Target, a transcriptional regulator: MPEAPPPAPTGDELLKVLSALGNPHRMRIVAALMESRNYVSALARLIGMGRPLLHMHLQRLEAAGLVAGTLEVAEDGKTVKYFDVTPFFYELTPRVVAQAAATITDTTETDRTAGRSAKEEAK

Starting binder, a nanobody (VHH), numbered sequentially along the chain: QLQLVESGGGLVQAGGSLRLSCTASGSLDFAGWFRQGPGKEREFVASIDFSGGSAYYVDSVKGRFTISRDNAKNTLYLQMNSLKSEDTAVYYCAAEFLSSPRGDFHWGKGTRVTVSS

This is the structural model for those sequences.
Amino acid sequence: MPEAPPPAPTGDELLKVLSALGNPHRMRIVAALMESRNYVSALARLIGMGRPLLHMHLQRLEAAGLVAGTLEVAEDGKTVKYFDVTPFFYELTPRVVAQAAATITDTTETDRTAGRSAKEEAK
Amino acid sequence: QLQLVESGGGLVQAGGSLRLSCTASGSLDFAGWFRQGPGKEREFVASIDFSGGSAYYVDSVKGRFTISRDNAKNTLYLQMNSLKSEDTAVYYCAAEFLSSPRGDFHWGKGTRVTVSS
Repeated sequence: MPEAPPPAPTGDELLKVLSALGNPHRMRIVAALMESRNYVSALARLIGMGRPLLHMHLQRLEAAGLVAGTLEVAEDGKTVKYFDVTPFFYELTPRVVAQAAATITDTTETDRTAGRSAKEEAK
Repeated sequence: QLQLVESGGGLVQAGGSLRLSCTASGSLDFAGWFRQGPGKEREFVASIDFSGGSAYYVDSVKGRFTISRDNAKNTLYLQMNSLKSEDTAVYYCAAEFLSSPRGDFHWGKGTRVTVSS
């Protein structure tokens, strides 16, 4: 018997993941964390990004479930938040996308499209 | 062309409340509030995913601050309650626009919040 495929993501989950990964800075952050888990200031120095912007990117990746932060006590007794990649796996095919689309509950795109549709479509 | 404009800052007594707004020139995807106190580095305060509404906070403001958004108005809010003198700062919004080139966060010019005892 063929093995069952992994569970397909919901449309809301897939949108969040694709939006988080659809950015070159966030792709590079994931790549850096694949080499070694890290805390924000060290990661900022490693990739050459200011800490405030990096923190925003990490929040976005964490919101999508692509990285996770854990609090650890360093040898000097201070608490440090380390980020690491999650073991995420997404198979992207037309079938997966079509099935995910049927489960979308996010109304943001629909509301904007309804409010702007006549203007944009007329052009 | 892409612009973020903060408003709502001012002088408020400790224990008081203030609501900040950040109005964007277009639809937002992910946004947050940062602040810079006197002589300090800019620090993260709160962020929100505009599609799902998931919010994240720095520990020092949890339970006191609430970030929210209004997708129809392209607006980000920060409700600040139980304000303390340590909350005195210039508050900045930062966001990714749905329509912008990837990799660009945009910053507002900031709005000043002063908490007096």

All structures and effects on binding were computed predictions, not measurements.

Design 1. Following L28E and F30I, the target was predicted to be bound less well than by the starting nanobody, which stayed the baseline. Binder F30 had rested against target M56, Q59 and R60, while L28 had no lasting contact. The variant could not be placed reliably. Isoleucine may have covered that helix less well than a flat ring, but the two changes were not separated.

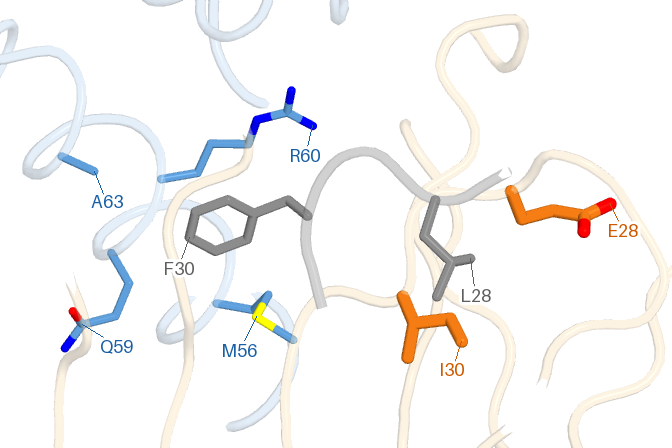
F30I and L28E overlaid on the earlier pose near target M56, Q59, R60 and A63, with old side chains gray, new ones orange and target residues blue. In every panel, a dashed line is a polar contact in that particular model; the discussion ignores those that don't recur across predictions.

Design 2. Note on D29Q with F105R: greatly weakened predicted affinity. Binder D29 had formed a salt bridge with target R60, and F105 had lain against target L53, M56 and H57. No dependable pose emerged. The pair removed an acid facing an arginine and brought a charge to a largely nonpolar patch, either of which could have been costly.

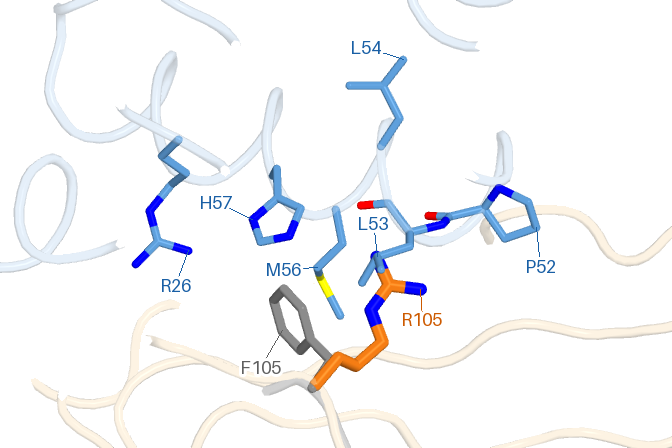
F105R overlaid on the earlier pose, with target L53, M56 and H57 among the residues shown.

Design 3. For F30E, L98Y and F105V, the direction of predicted binding was sharply upward, and this became the baseline. Binder E30 traded the ring's packing for salt bridges to target R26 and R60, a natural pairing for an acid. V105 kept only target L53 of the three residues F105 had touched, and Y98 held no regular contact where leucine had grazed target E109.

The pose also shifted. Binder F34 gained packing against target L53, R42 against target P52 and S47 against target M56. Binder D29 lost its bridge to target R60, Y56 its contact with target Q59, and N71 its hydrogen bond to target T108. No single change could be credited with the gain.

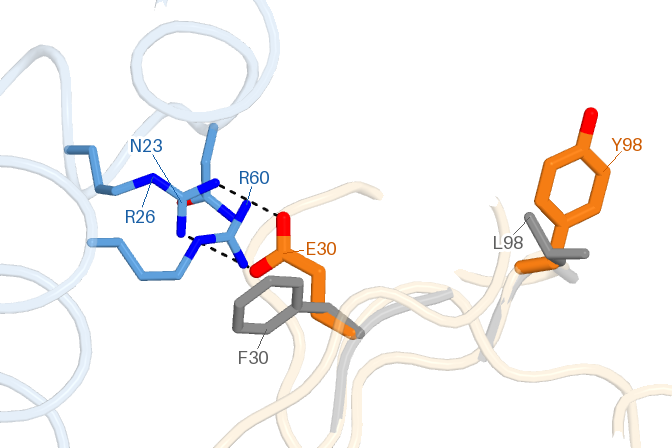
F30E and L98Y near target N23, R26 and R60, with the old binder overlaid on the new pose.

Design 4. With E96S, the binder was predicted to grip the target far less well than the baseline did. Binder E96 had hydrogen-bonded to N23, in a target loop, and the variant had no reliable pose. Serine is shorter and uncharged, so the glutamate's reach, its charge or both probably mattered.

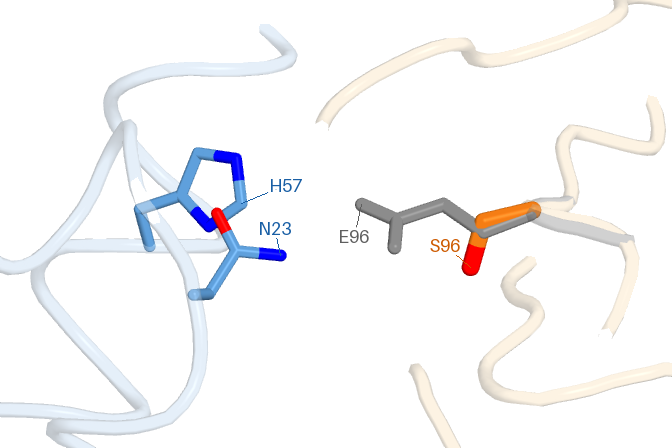
E96S overlaid on the earlier pose beside target N23 and H57.

Design 5. Following D49Q, modelled binding was reduced. Binder D49 had made a salt bridge with target R60, whereas glutamine hydrogen-bonded to target S19 and R60. Neutral hydrogen bonds apparently did not make up for the lost charge pairing, even with an added partner.

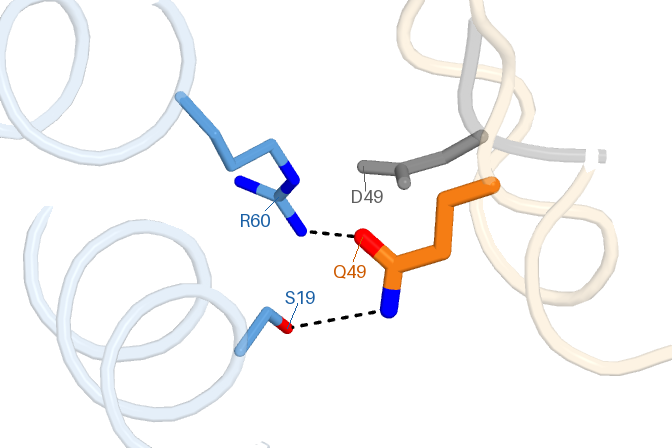
D49Q with target S19 and R60.

Design 6. S47M, E96K and G103N together appeared highly detrimental to predicted binding. In the baseline, binder S47 touched target M56, E96 bonded to target N23, and the G103 backbone bonded to target H25. All three sites were altered at once, by added bulk or reversed charge, and the resulting pose was too uncertain to show which suffered.

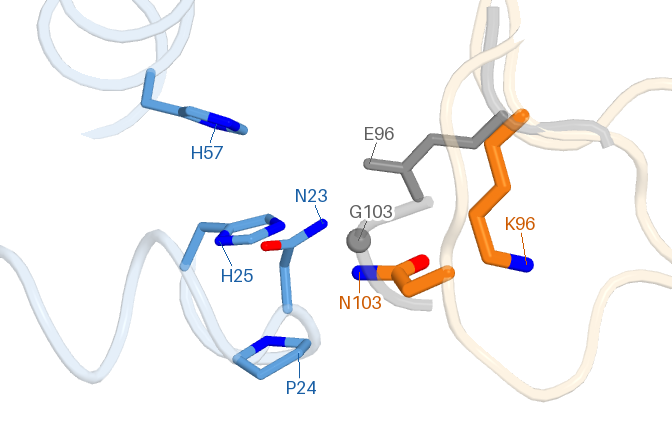
G103N and E96K with target N23, P24, H25 and H57.

Design 7. Following E30W, the target was expected to be bound about as well as by the baseline, so E30 stayed. Tryptophan gave up the salt bridges to target R26 and R60 and leaned on target L53 and M56 instead. Binder position 30 seemed to lie between a charged patch and a nonpolar one, with packing on one roughly compensating for charge pairing with the other.

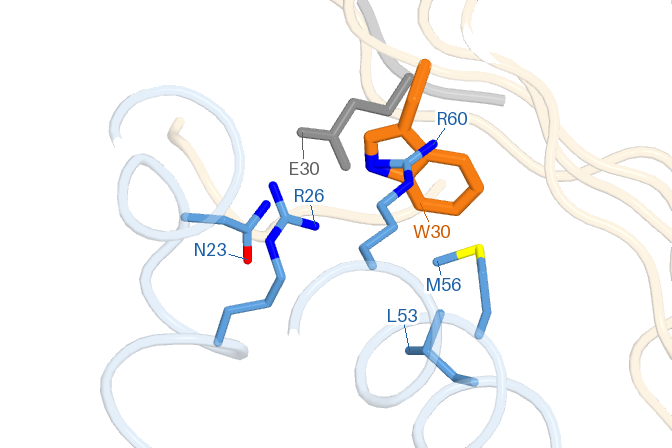
E30W with target N23, R26, L53, M56 and R60.

Design 8. Note on D49S, Y98L and V105F: weakened predicted affinity. Binder S49 only brushed target R60, where aspartate had formed a salt bridge, and position 98 had no lasting contact either way. F105 reached target M56 as well as L53. The lost bridge was a plausible cause, in line with design 5, although this combination could not show what each change contributed.

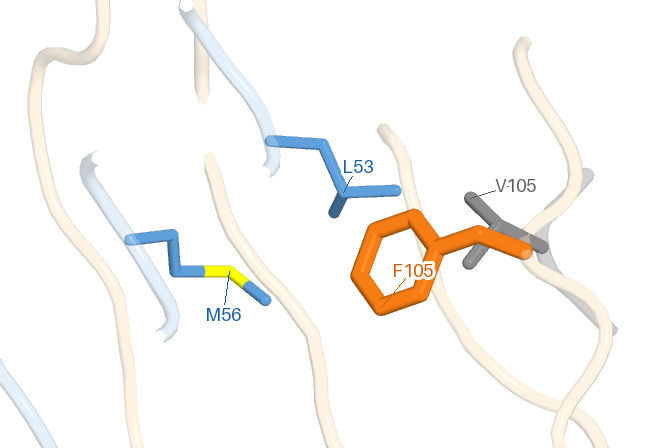
V105F with target L53 and M56.

Design 9. For S51F, S54T and E96K, computed binding moved downward. Binder position 51 had no regular partner before or after, and T54 just grazed target E109. K96 kept only a faint contact with target N23 in place of the hydrogen bond. Binder R102 also lost its bond to the target G22 backbone and its packing against target P24, so the visible losses clustered around target N23.

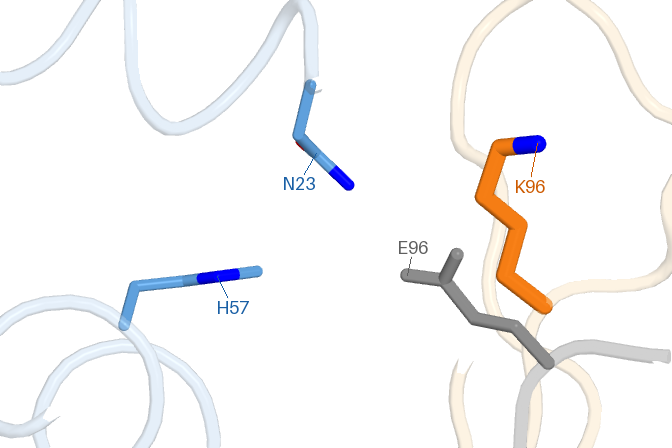
E96K with target N23 and H57.

Design 10. With E96K alone, the binder's predicted grip was weaker than the baseline's. The hydrogen bond to target N23 again gave way to a glancing contact, and binder R102 again let go of target G22 and P24. Lysine was therefore enough to produce the contact losses of design 9. Unlike glutamate, it cannot accept a hydrogen bond through its charged tip, which may explain the loss at target N23.

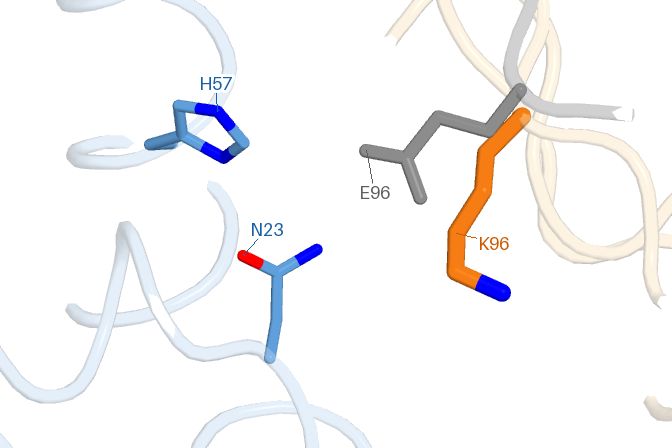
E96K beside target N23 and H57.

Design 11. Following E30W and S47Y, predicted binding was reduced. Binder W30 again met target L53 and M56 in place of the salt bridges, and Y47 touched target R60 as well as M56. However, binder Y56 came off target R60, and the binder Y57 backbone lost its hydrogen bond to target Q59. Since E30W alone had been neutral, the bulky tyrosine probably displaced these neighbors, at least in the company of W30.

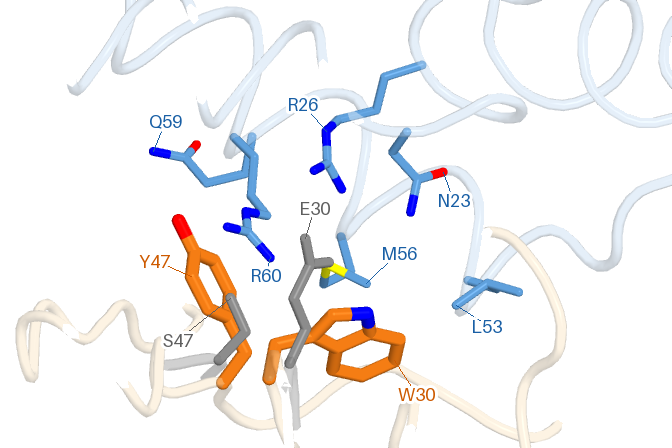
E30W and S47Y with target R26, L53, M56, Q59 and R60.

Design 12. G52D with S100V appeared detrimental to modelled binding. Binder D52 made only marginal contact with target D111, and position 100 stayed without a steady partner. The pose moved, bringing binder Y98 against target K119. Placing one acid near another may have been unfavorable, but the contacts did not clearly explain the result.

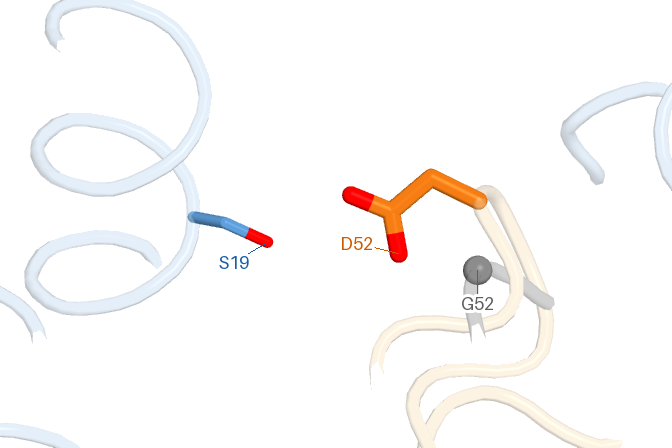
G52D with target S19.

Design 13. Following E96H, R102F and V105K, the target was predicted to be bound far less well than by the baseline. Binder E96 had bonded to target N23, R102 had engaged the target G22 backbone and P24, and V105 had touched target L53. No trustworthy pose was obtained. Replacing two hydrogen-bonding side chains and setting a charge beside a leucine could each have contributed.

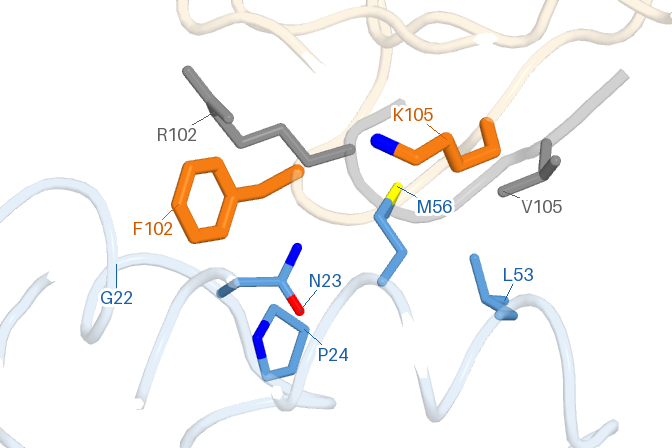
R102F and V105K with target G22, N23, P24, L53 and M56.

Design 14. Note on G103Q: greatly weakened predicted affinity. The binder's backbone hydrogen bond to target H25 survived, so the contacts did not account for the drop. Glycine permits backbone shapes that other residues resist, and this binder loop may have depended on that freedom.

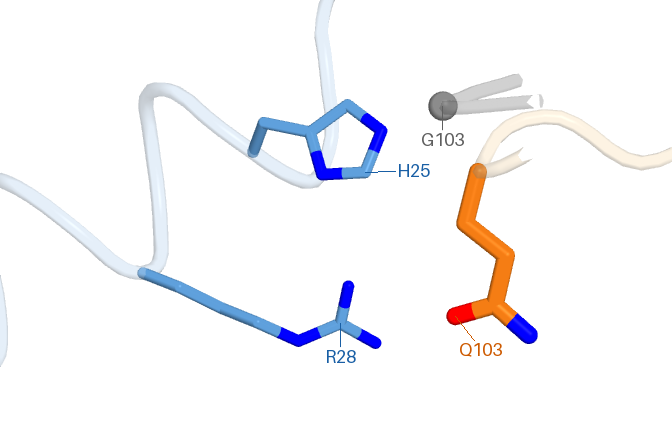
G103Q near target H25 and R28, with the old binder overlaid on the new pose.

Design 15. For D29R and G52Q, the direction of predicted binding was upward, and both changes joined the baseline. Binder Q52 reached target L15, giving packing where glycine had offered none. Position 29 had no lasting contact as either aspartate or arginine. The glutamine was the more visible explanation, but neither change was tested alone.

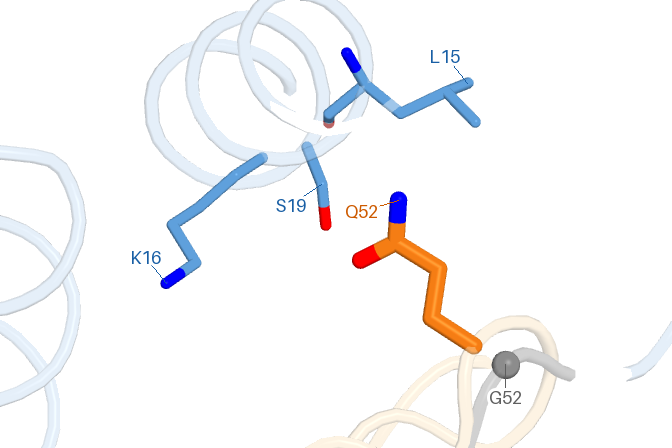
G52Q with target L15, K16 and S19.

Design 16. With V105F, the binder was predicted to grip the target better, and this became the baseline. The restored ring spread across target L53, M56 and H57, whereas valine had reached only L53. The adjoining binder loop changed partners: the G103 backbone bond moved from target H25 to N23, D104 gained a hydrogen bond to target H25, and R102 lost its hold on target G22 and P24.

A broad aromatic side chain seemed to suit this helix face. That suggested design 3 had improved despite its valine and design 8 had declined because of its other changes, though the surrounding sequences differed.

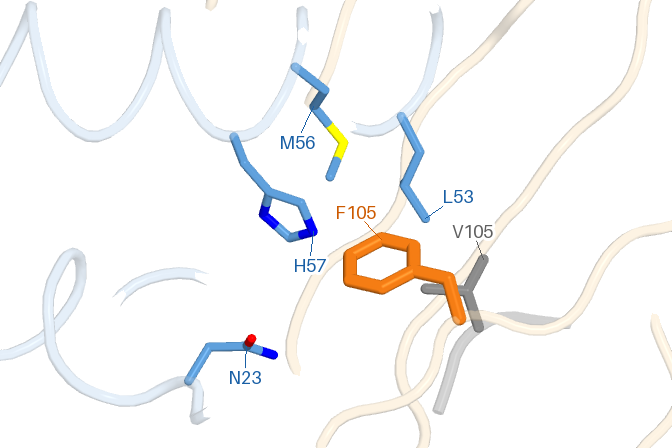
V105F with target N23, L53, M56 and H57.

Design 17. Following E96S, R102S and F105D, computed binding was greatly reduced. Binder D105 retained target L53 but not M56 or H57. Both position 96 and the G103 backbone lost their bonds to target N23, although binder E30 gained one. Position 102 only skimmed target P24 and H25 before and after. The losses at 96 and 105 were the likelier causes, consistent with designs 4 and 16.

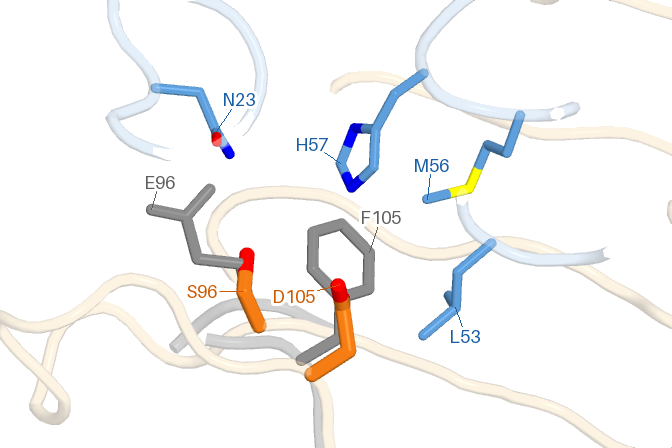
F105D and E96S with target N23, L53, M56 and H57.

Design 18. G103Q, on the updated baseline, appeared detrimental to predicted binding. The glutamine bonded to the target G22 backbone and rested on target P24, but the backbone bond to target N23 disappeared and binder F105 lost target H57. As in design 14, a side chain here may have interfered with the loop's preferred shape, and the new contacts did not compensate.

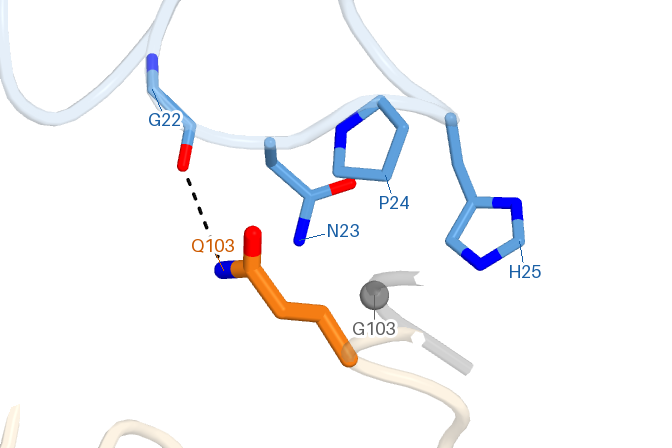
G103Q with target G22, N23, P24 and H25.

Design 19. Following Q52H, G103Y and D104P, the target was expected to be bound far less well than by the baseline. Binder Q52 by then hydrogen-bonded to target S19, and histidine preserved that bond. Y103 lost the backbone bond to target N23 and scarcely met target H25, P104 lost the aspartate's bond to target H25, and F105 slipped off target H57. Replacing glycine and adding a rigid proline beside it probably distorted the loop, although the changes were not separated.

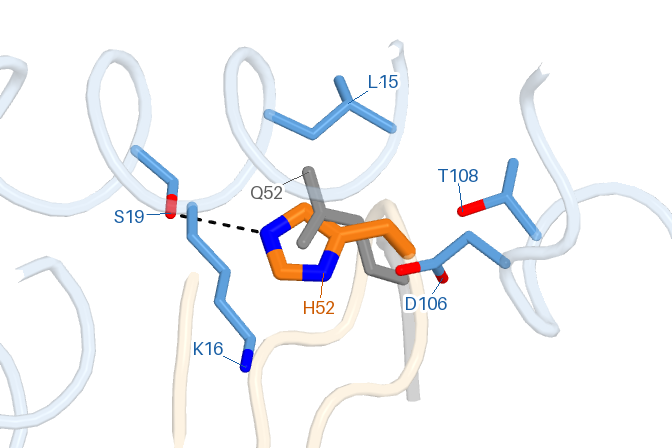
Q52H with target L15, K16, S19, D106 and T108.

The best overall was design 16: QLQLVESGGGLVQAGGSLRLSCTASGSLREAGWFRQGPGKEREFVASIDFSQGSAYYVDSVKGRFTISRDNAKNTLYLQMNSLKSEDTAVYYCAAEFYSSPRGDFHWGKGTRVTVSS

It differed from the start by D29R, F30E, G52Q and L98Y, with position 105 back at phenylalanine. It was predicted to bind far better than the starting nanobody, and its interface was modelled with confidence.

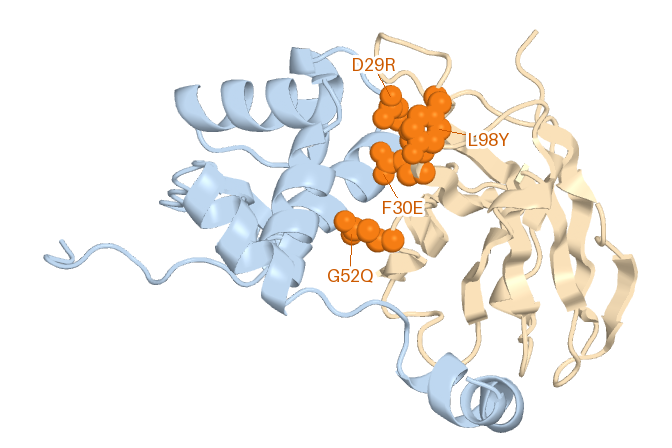
The whole final complex, with the target pale blue, the binder pale orange and side chains that differ from the start as orange spheres.

The predictions favored a binder that covered the target's P52 to H57 helix face with aromatic rings and met the nearby arginines with acids. Binder F34 lay on target P52, L53 and M56, F44 on target H55 and M56, and F105 on target L53, M56 and H57. Of these only 105 was varied, and phenylalanine outperformed valine. Aspartate was preferred at binder 49, opposite target R60. Position 30 accepted either glutamate, bridging target R26 and R60, or tryptophan on the nonpolar patch. Binder E41, R42, Y56 and Y57 added contacts that were never tested by substitution.

Around target N23 and H25, the predictions favored hydrogen bonds from a binder loop with glutamate at 96 and glycine at 103, supported by aspartate at 104. Glutamine at binder 52, near target L15 and S19, was a plausible further help, while R29 and Y98 were carried along without a demonstrated role.

The predictions argued against serine or lysine at binder 96, a side chain at 103 and loss of the acid at 49. On the weaker evidence of combined changes, they also disfavored bulk at 47, proline at 104 and a charge of either sign at 105.